# Mutating a nanobody against a peptidase S26 domain-containing protein

The target was a peptidase S26 domain-containing protein from Mesangiospermae.

Target sequence: MKQWRIIAKEAIARASIIGKFLCLLHVTDAYVLSSNHVVGPSMLPTLNITGDVVLVEHLSHRLGKLGSGDLVLVRSPLDPKKTLTKRIVAMEGDKVTFSLDPTRSHSSRSLVVPKGHVWIQGDNLYVSRDSRHFGPLPYGLIEGKVFMRVWPPSSFGFLGE

Starting nanobody, numbered sequentially along its chain: QVQLVESGGGLVQAGGSLRLSCAASGFTGSVWRMEWYRQAPGKEREGVALAYTDGHGTRYADSVKGRFTISRDNAKNTVYLQMNSLKPEDTAVYYCNVHIVSNSREFSPYWGQGTQVTVSA

Folding the sequences together gives this model.
């Protein structure tokens, strides 16, 4: 009788700790820091084609502190079920010159990035589908800033190394 | 107006070294991103090395990590690719790609003409 009450009390205490931990993870994931699995050739050589696990922070985009050169996680404007990892090239008001064929400048086009938008591109200009294809990206589709790779262990570190 | 002049290619034996250069001229503003691409016969153009000038660092293709180093001389507006321990599979035309931001925040990429690198067994 007394032993099973002690066991039950410890089980409840352990469950409470687990519950608090899960709540902390949920809040951290939603508002501070999360992980994401990135697959595909569009960010070569920065990210591996076979997939990397990266850390994403959710403060910079909410505080309006994103700028040119930042690596970002975005919601795809073509398929809302998908996220993309791309790099901001230009901010609103900047002028961009681009071509669908990255090796040929004579077919270049220009535009000024509209208010409330950014211009994003993959680091692999040859294979990436990005703002060159779907136009400027609304700022509201940015979900976070990617800053670190944590998997695979052989590539662990801050992105840009 | 903007000109990229690539140099440093040639024929080298396996295990040798080459240093490619890409000199940029004819522009106002600054270089913010540099890349080297290569295209082997019968293959698609692939990224080799990438560098940013604004502190975002450097990246290399897995096939060249530890052997190739990208660098820049800001005074000469020149991008380098130091290629060590060359292998026959490194044989390709190497292209420089330089991204320039003008003083009026106009972002434009520019490509070099390509330089041949041949590595004999």
């Amino acid at each position: 009788m007394k032993q099973w009450r002690i066991i039950a009390k410890e089980a409840i205490a352990r469950a409470s700790i687990i519950g608090k931990f899960l709540c902390l993870l949920h809040v951290t994931d939603a508002y501070v820091l999360s992980s994401n699995h990135v697959v595909g050739p569009s960010m070569l050589p920065t990210l591996n084609i076979t997939g990397d696990v990266v850390l994403v922070e959710h403060l910079s985009h909410r505080l309006g502190k994103l700028g040119s050169g930042d690596l970002v996680l975005v919601r795809s404007p073509l398929d809302p079920k998908k996220t993309l990892t791309k790099r901001i090239v230009a901010m609103e008001g900047d002028k961009v010159t681009f071509s669908l064929d990255p090796t040929r400048s004579h077919s270049s086009r220009s535009l000024v990035v509209p208010k409330g938008h950014v211009w994003i591109q993959g680091d692999n200009l040859y294979v990436s589908r990005d703002s060159r294809h779907f136009g400027p990206l609304p700022y509201g589709l940015i979900e976070g800033k990617v800053f670190m790779r944590v998997w695979p262990p052989s590539s662990f570190g801050f992105l840009g190394e | 107006q903007v000109q990229l002049v690539e140099s440093g290619g040639g024929l080298v034996q396996a295990g040798g070294s080459l240093r490619l250069s890409c000199a940029a001229s004819g522009f106002t503003g600054s270089v913010w991103r540099m890349e080297w691409y290569r295209q082997a016969p019968g293959k698609e153009r692939e990224g080799v090395a990438l560098a940013y000038t604004d502190g975002h660092g450097t990246r290399y293709a897995d096939s060249v990590k530890g052997r190739f180093t990208i660098s820049r001389d800001n005074a000469k507006n020149t991008v380098y690719l130091q290629m060590n321990s060359l292998k026959p599979e490194d044989t390709a035309v190497y292209y420089c790609n330089v991204h320039i931001v003008s003083n009026s925040r106009e972002f434009s990429p520019y490509w070099g003409q390509g330089t041949q690198v041949t590595v004999s067994a």

All structures and effects on binding are a prediction model's plausible guesses, not measurements.

Step 1. The mutation F107M replaced a CDR3 ring that lay against target V89, A90 and D94, while its backbone hydrogen-bonded to those of target K95 and T97. Incorporating F107M was predicted to reduce affinity sharply, and the starting sequence remained the parent. No reliable complex emerged. A flexible methionine probably could not reproduce the ring's broad, flat packing.

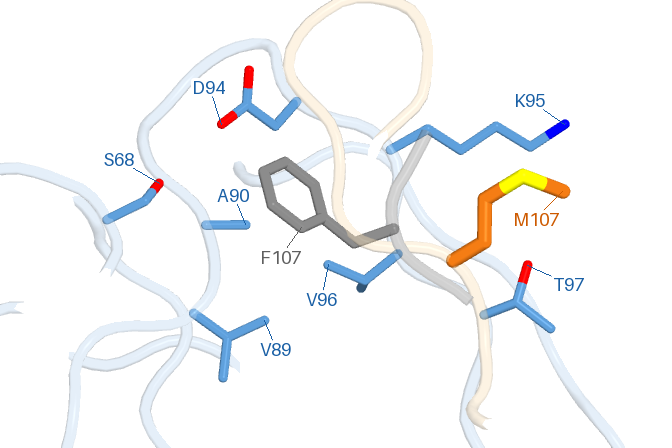
F107M overlaid on the parent's pose near target V89, A90 and D94, with the old side chain gray, the new one orange and target residues blue. The close-ups each come from a single predicted structure, whose polar contacts are dashed; the text follows the consensus of the predictions, so the two can differ.

Step 2. Y52I in CDR2 was combined with S108A in CDR3. Y52 had hydrogen-bonded to target R87 and D123, and S108 to target T97. The pair was predicted to make the binder more potent, and both mutations entered the parent sequence. I52 rested on target P45 and D123, while A108 only grazed T97. The pose shifted, and binder R33 lost both its salt bridge to target D123 and its unfavorable closeness to target R87. Nonpolar packing may have outweighed the lost polar bonds, but neither mutation could be credited alone.

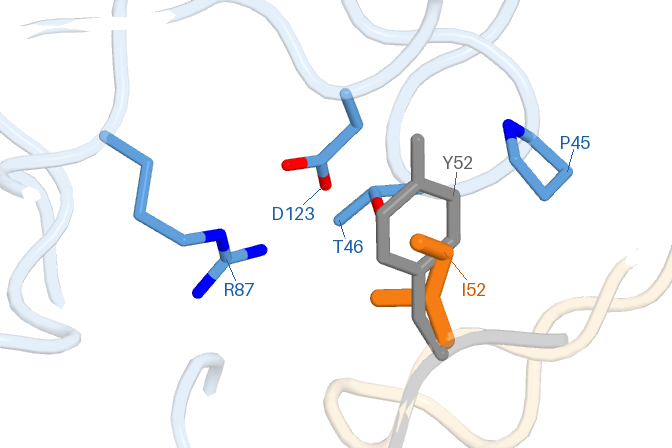
Y52I, with both binders superimposed, near target P45, R87 and D123.

Step 3. G55D changed a CDR2 glycine with no steady target contact, and A108P changed the alanine grazing target T97. Compared with the parent sequence, the variant's predicted binding was judged far worse, and it was dropped. It had no dependable pose. Either losing glycine's flexibility or imposing proline's rigidity could have distorted a binding loop.

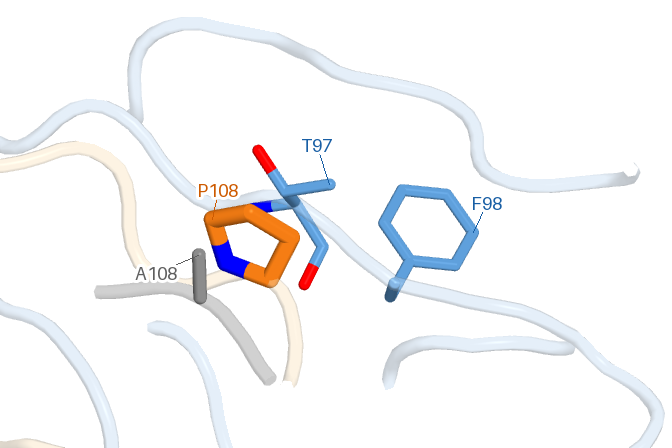
A108P overlaid on the parent's pose beside target T97 and F98.

Step 4. F107W enlarged the binder ring, which now sat on target V89 and V96. The variant showed much poorer predicted binding and was not kept. The model could not place it with confidence. Tryptophan's double ring may have been too bulky, suggesting that aromatic character was not enough.

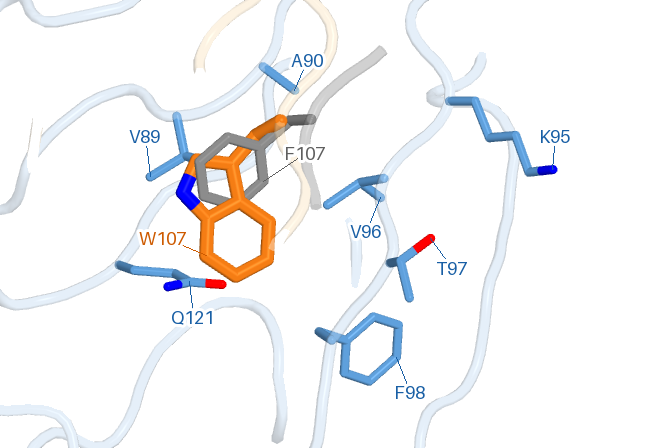
F107W overlaid on the parent's pose near target V89, V96 and T97.

Step 5. F107L put a branched aliphatic side chain in place of the same ring on target V89 and V96. Incorporating it was expected to reduce affinity greatly, so the parent stood. No convincing pose was found. Leucine is hydrophobic, but probably covered these valines less fully.

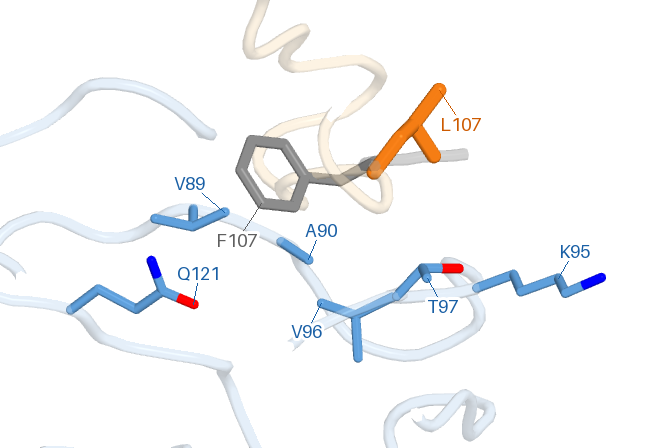
F107L overlaid on the parent's pose near target V89, A90 and V96.

Step 6. F107L, at the position touching target V89 and V96, was paired with D54N in CDR2. D54 had formed a salt bridge with target R87 and a hydrogen bond to the backbone of target G160. The pair was predicted to leave the binder less potent and was discarded. N54 touched target E161, while L107 kept the backbone bonds and V89 but lost V96. The setback was smaller than with F107L alone, hinting that removing the charge at position 54 helped.

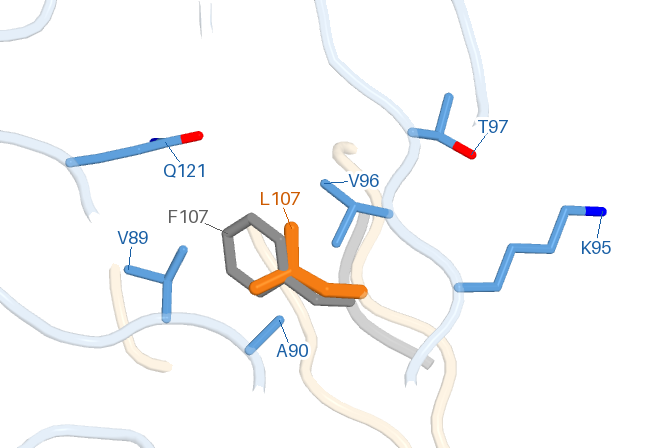
F107L near target V89, K95, V96 and T97.

Step 7. I52Y restored tyrosine where isoleucine touched target P45 and D123, and A108P altered the residue next to target T97. Modelled binding was judged far worse than the parent's, and neither mutation was retained. The complex was too uncertain to interpret. Tyrosine had been tolerated in the starting design, so suspicion fell on proline, which might disturb the backbone pairing of neighboring binder F107.

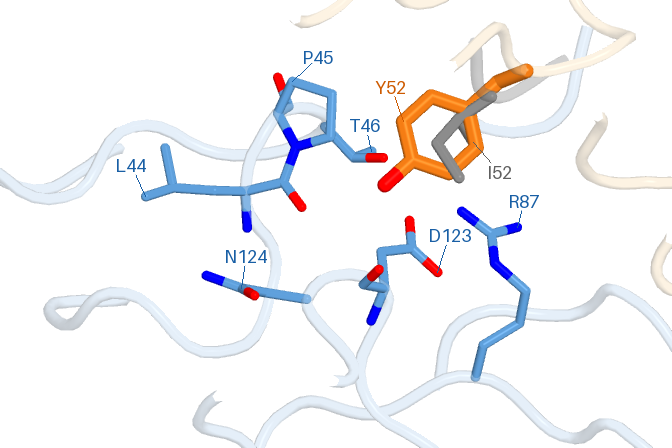
I52Y overlaid on the parent's pose near target P45, R87 and D123.

Step 8. F107D exchanged the ring on target V89 and V96 for a short acidic side chain. The variant showed far poorer computed binding and was set aside. It yielded no trustworthy pose. Aspartate offers little nonpolar surface, and burying its charge against valines would probably be costly.

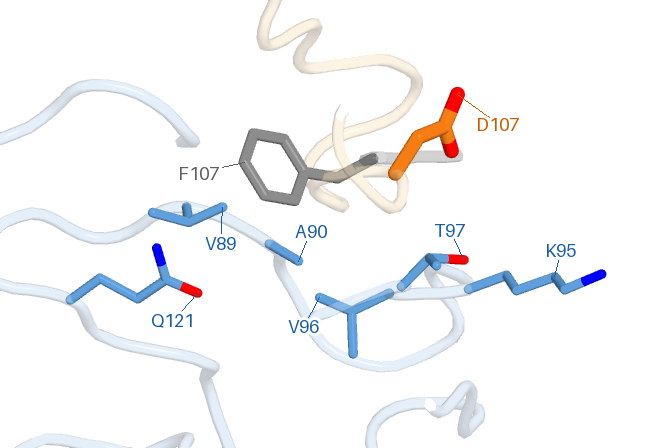
F107D overlaid on the parent's pose near target V89, K95 and V96.

Step 9. S30T in CDR1 accompanied V101K in CDR3. S30 had no steady target contact, and V101 only brushed target S68. Incorporating both was predicted to boost affinity, and the variant became the parent sequence. T30 still had no steady contact, and K101 still only brushed S68. Elsewhere, binder H56 gained target T46 and L159 and binder F107 gained target S68, while some other contacts disappeared. The mutated residues' own contacts did not explain the gain.

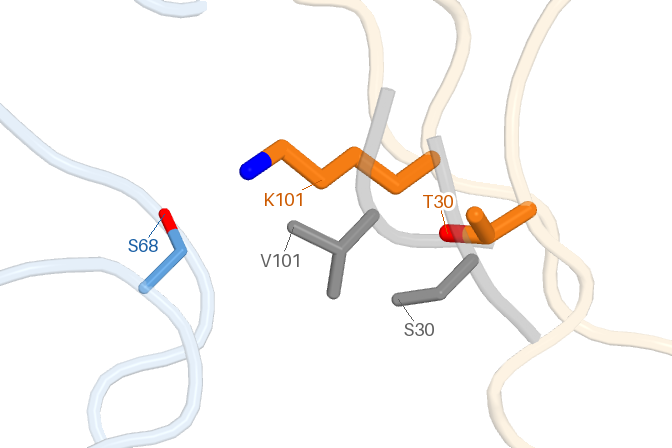
V101K and S30T, with target S68 drawn.

Step 10. F107L was combined with A108G. In this parent, F107 touched target S68, V89, A90, D94 and V96, and A108 lay against target T97. The pair was expected to render the binder far less potent and was dropped. No reliable pose remained. Both mutations removed nonpolar surface, and glycine may also have loosened the loop.

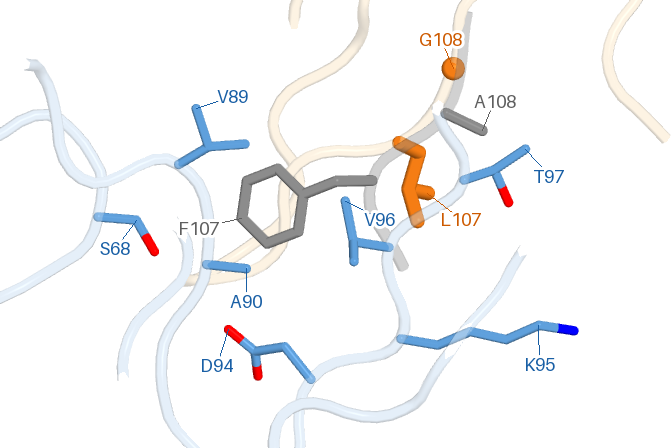
F107L and A108G overlaid on the parent's pose near target V89, V96 and T97.

Step 11. F107H placed a smaller, polar ring at the position contacting target S68, V89, A90, D94 and V96. Its predicted binding was judged much worse than the parent's, and phenylalanine stayed. The model found no convincing arrangement. Histidine was probably too small or too polar for the valine surface.

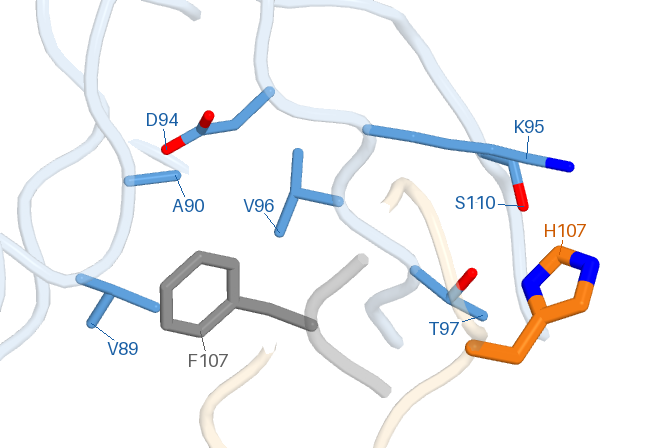
F107H overlaid on the parent's pose near target V89, D94 and V96.

Step 12. L50V shortened a CDR2 residue resting on target P45. Alongside it, R105M replaced a CDR3 arginine that formed a salt bridge with target D94 and hydrogen bonds to the backbones of target E92 and K95. The variant showed far poorer predicted binding and was abandoned. Its pose was uncertain. Methionine cannot form a salt bridge and valine might not reach P45, but the two effects were not separated.

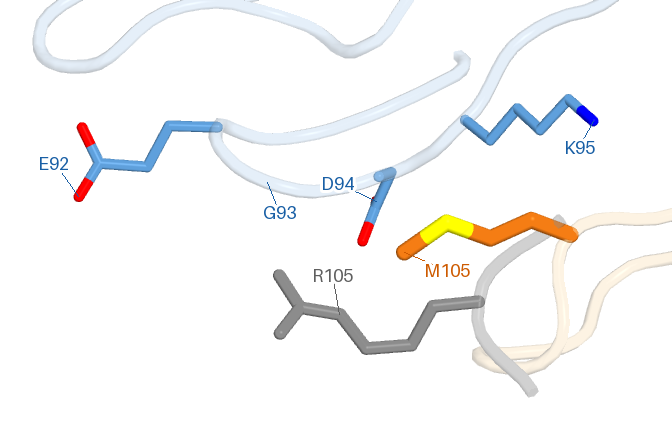
R105M overlaid on the parent's pose near target E92, D94 and K95.

Step 13. D54M replaced the CDR2 aspartate, which paired with target R87 but also sat near the like charge of target D123. Incorporating D54M was predicted to raise affinity, and it joined the parent sequence. M54 lay against target G69 and R87. Binder I52 regained target P45, while binder H56 lost target T46 and L159. Nonpolar contact without charge repulsion apparently outweighed the salt bridge, which is a reason to examine all of a charged residue's neighbors.

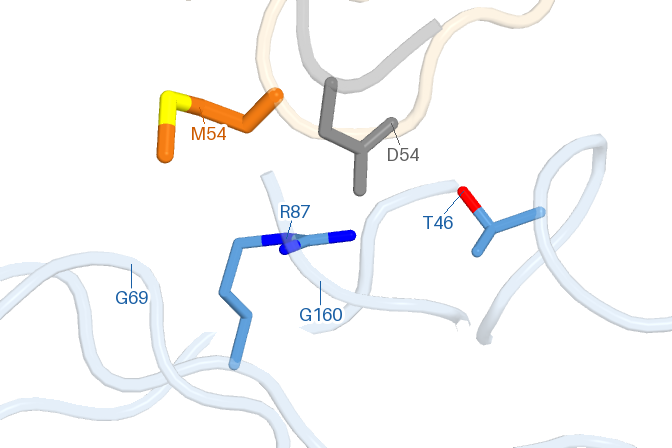
D54M near target G69, R87 and G160.

Step 14. I52F enlarged the residue on target P45 and D123, while F107K replaced the ring on target V89 and V96. The pair was predicted to make the binder much less potent, and the parent was unchanged. No dependable complex formed in the model. A charge against the valines was the likelier cause, leaving the effect of I52F unknown.

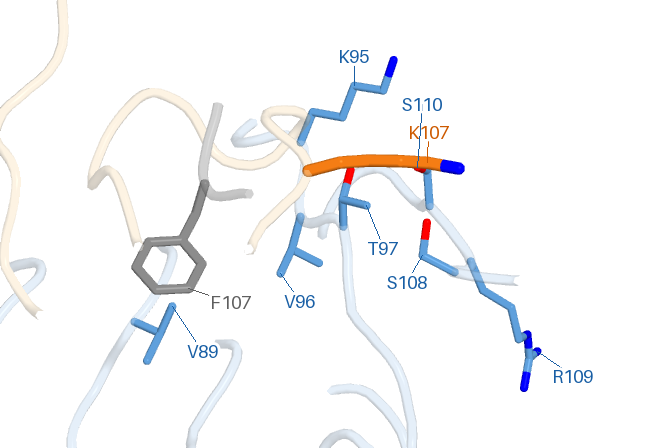
F107K overlaid on the parent's pose near target V89, K95 and V96.

Step 15. G55T changed a glycine now lightly touching target R87, and E106F changed a CDR3 glutamate lying along target K95. Against the parent sequence, computed binding was judged far worse, and both were dropped. The variant could not be placed reliably. Threonine may have strained CDR2, or phenylalanine may have suited the target lysine less well than an acidic side chain.

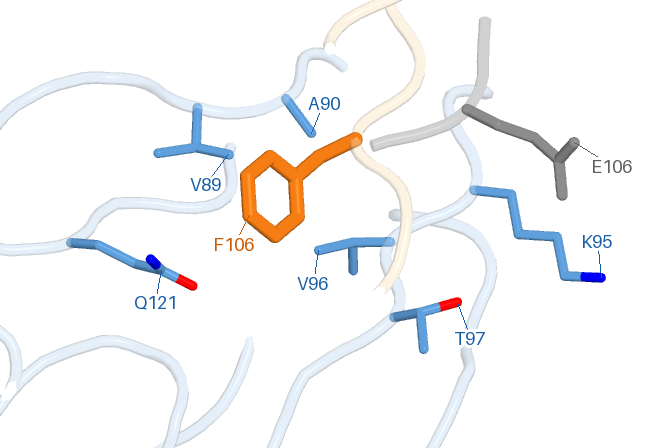
E106F overlaid on the parent's pose near target K95, V96 and T97.

Step 16. G55Y added a large ring where glycine had only grazed target R87. The variant showed poorer predicted binding and was not adopted. Y55 reached target T46 and L159 and hydrogen-bonded to target R149, so the added contacts did not explain the result. Perhaps the loop needed glycine's backbone freedom, which would also fit the aspartate and threonine variants.

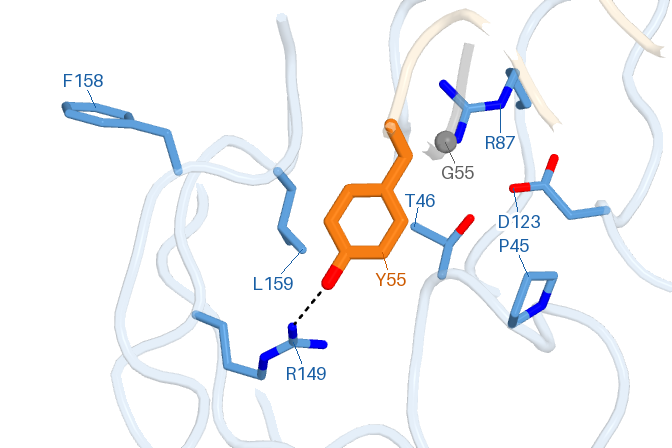
G55Y near target T46, R149 and L159.

Step 17. M54T shortened the residue against target G69 and R87, and F107D replaced the ring on target V89 and V96. Incorporating them was expected to reduce affinity severely, so neither was kept. No credible pose resulted. F107D alone had done the same in an earlier parent, so little could be learned about threonine.

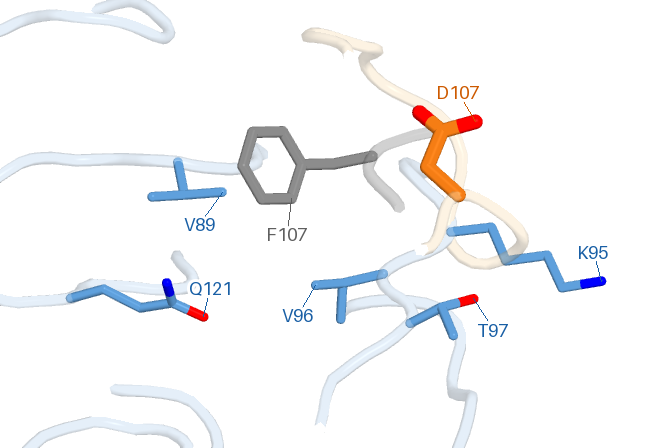
F107D overlaid on the parent's pose near target V89, V96 and T97.

Step 18. M54D and K101V restored two starting residues. M54 touched target G69 and R87. In this parent, K101 formed a salt bridge with target D94 and hydrogen bonds to target S68 and the V89 backbone. The pair was predicted to render the binder far less potent and was rejected. D54 recovered its salt bridge to target R87 and bonded to the G160 backbone, but V101 merely brushed S68. Losing both methionine's packing and lysine's polar network probably cost more than aspartate returned.

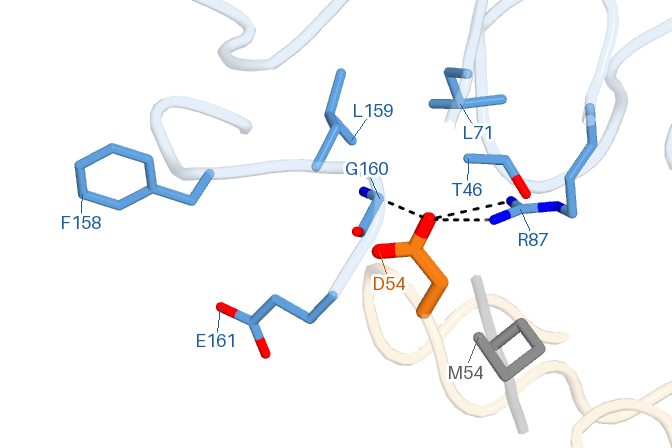
M54D near target R87, L159 and G160.

The best design overall came from step 13 and carried S30T, Y52I, D54M, V101K and S108A. It had a confidently modelled interface and was predicted to bind far better than the start.

Final sequence: QVQLVESGGGLVQAGGSLRLSCAASGFTGTVWRMEWYRQAPGKEREGVALAITMGHGTRYADSVKGRFTISRDNAKNTVYLQMNSLKPEDTAVYYCNVHIKSNSREFAPYWGQGTQVTVSA

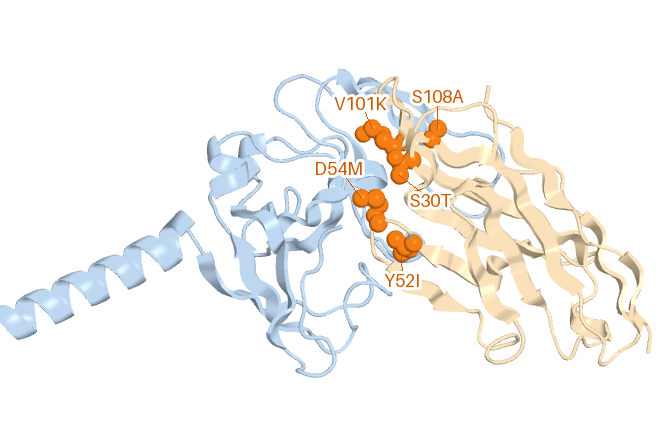
The whole final complex, with the target pale blue, the binder pale orange and side chains that differ from the start as orange spheres.

The predictions favored a CDR3 whose backbone paired with target K95 and T97, with phenylalanine at binder position 107 covering target V89 and V96. Every replacement tried there, whether larger, aliphatic, polar or charged, came with weaker predicted binding. Around that ring, the best design used positive K101 and R105 against target D94, E106 along target K95, and a small A108 beside target T97, although these positions were only changed in pairs.

In CDR2, the predictions favored nonpolar side chains: L50 and I52 on target P45, and M54 against target G69 and R87. Binder W32, R33, E35 and Y37 added contacts around target V89, D123 and Y126, but were never varied. The changes to avoid were replacing F107 or G55, placing an acid at position 54 near target D123 and, less certainly, putting proline at position 108.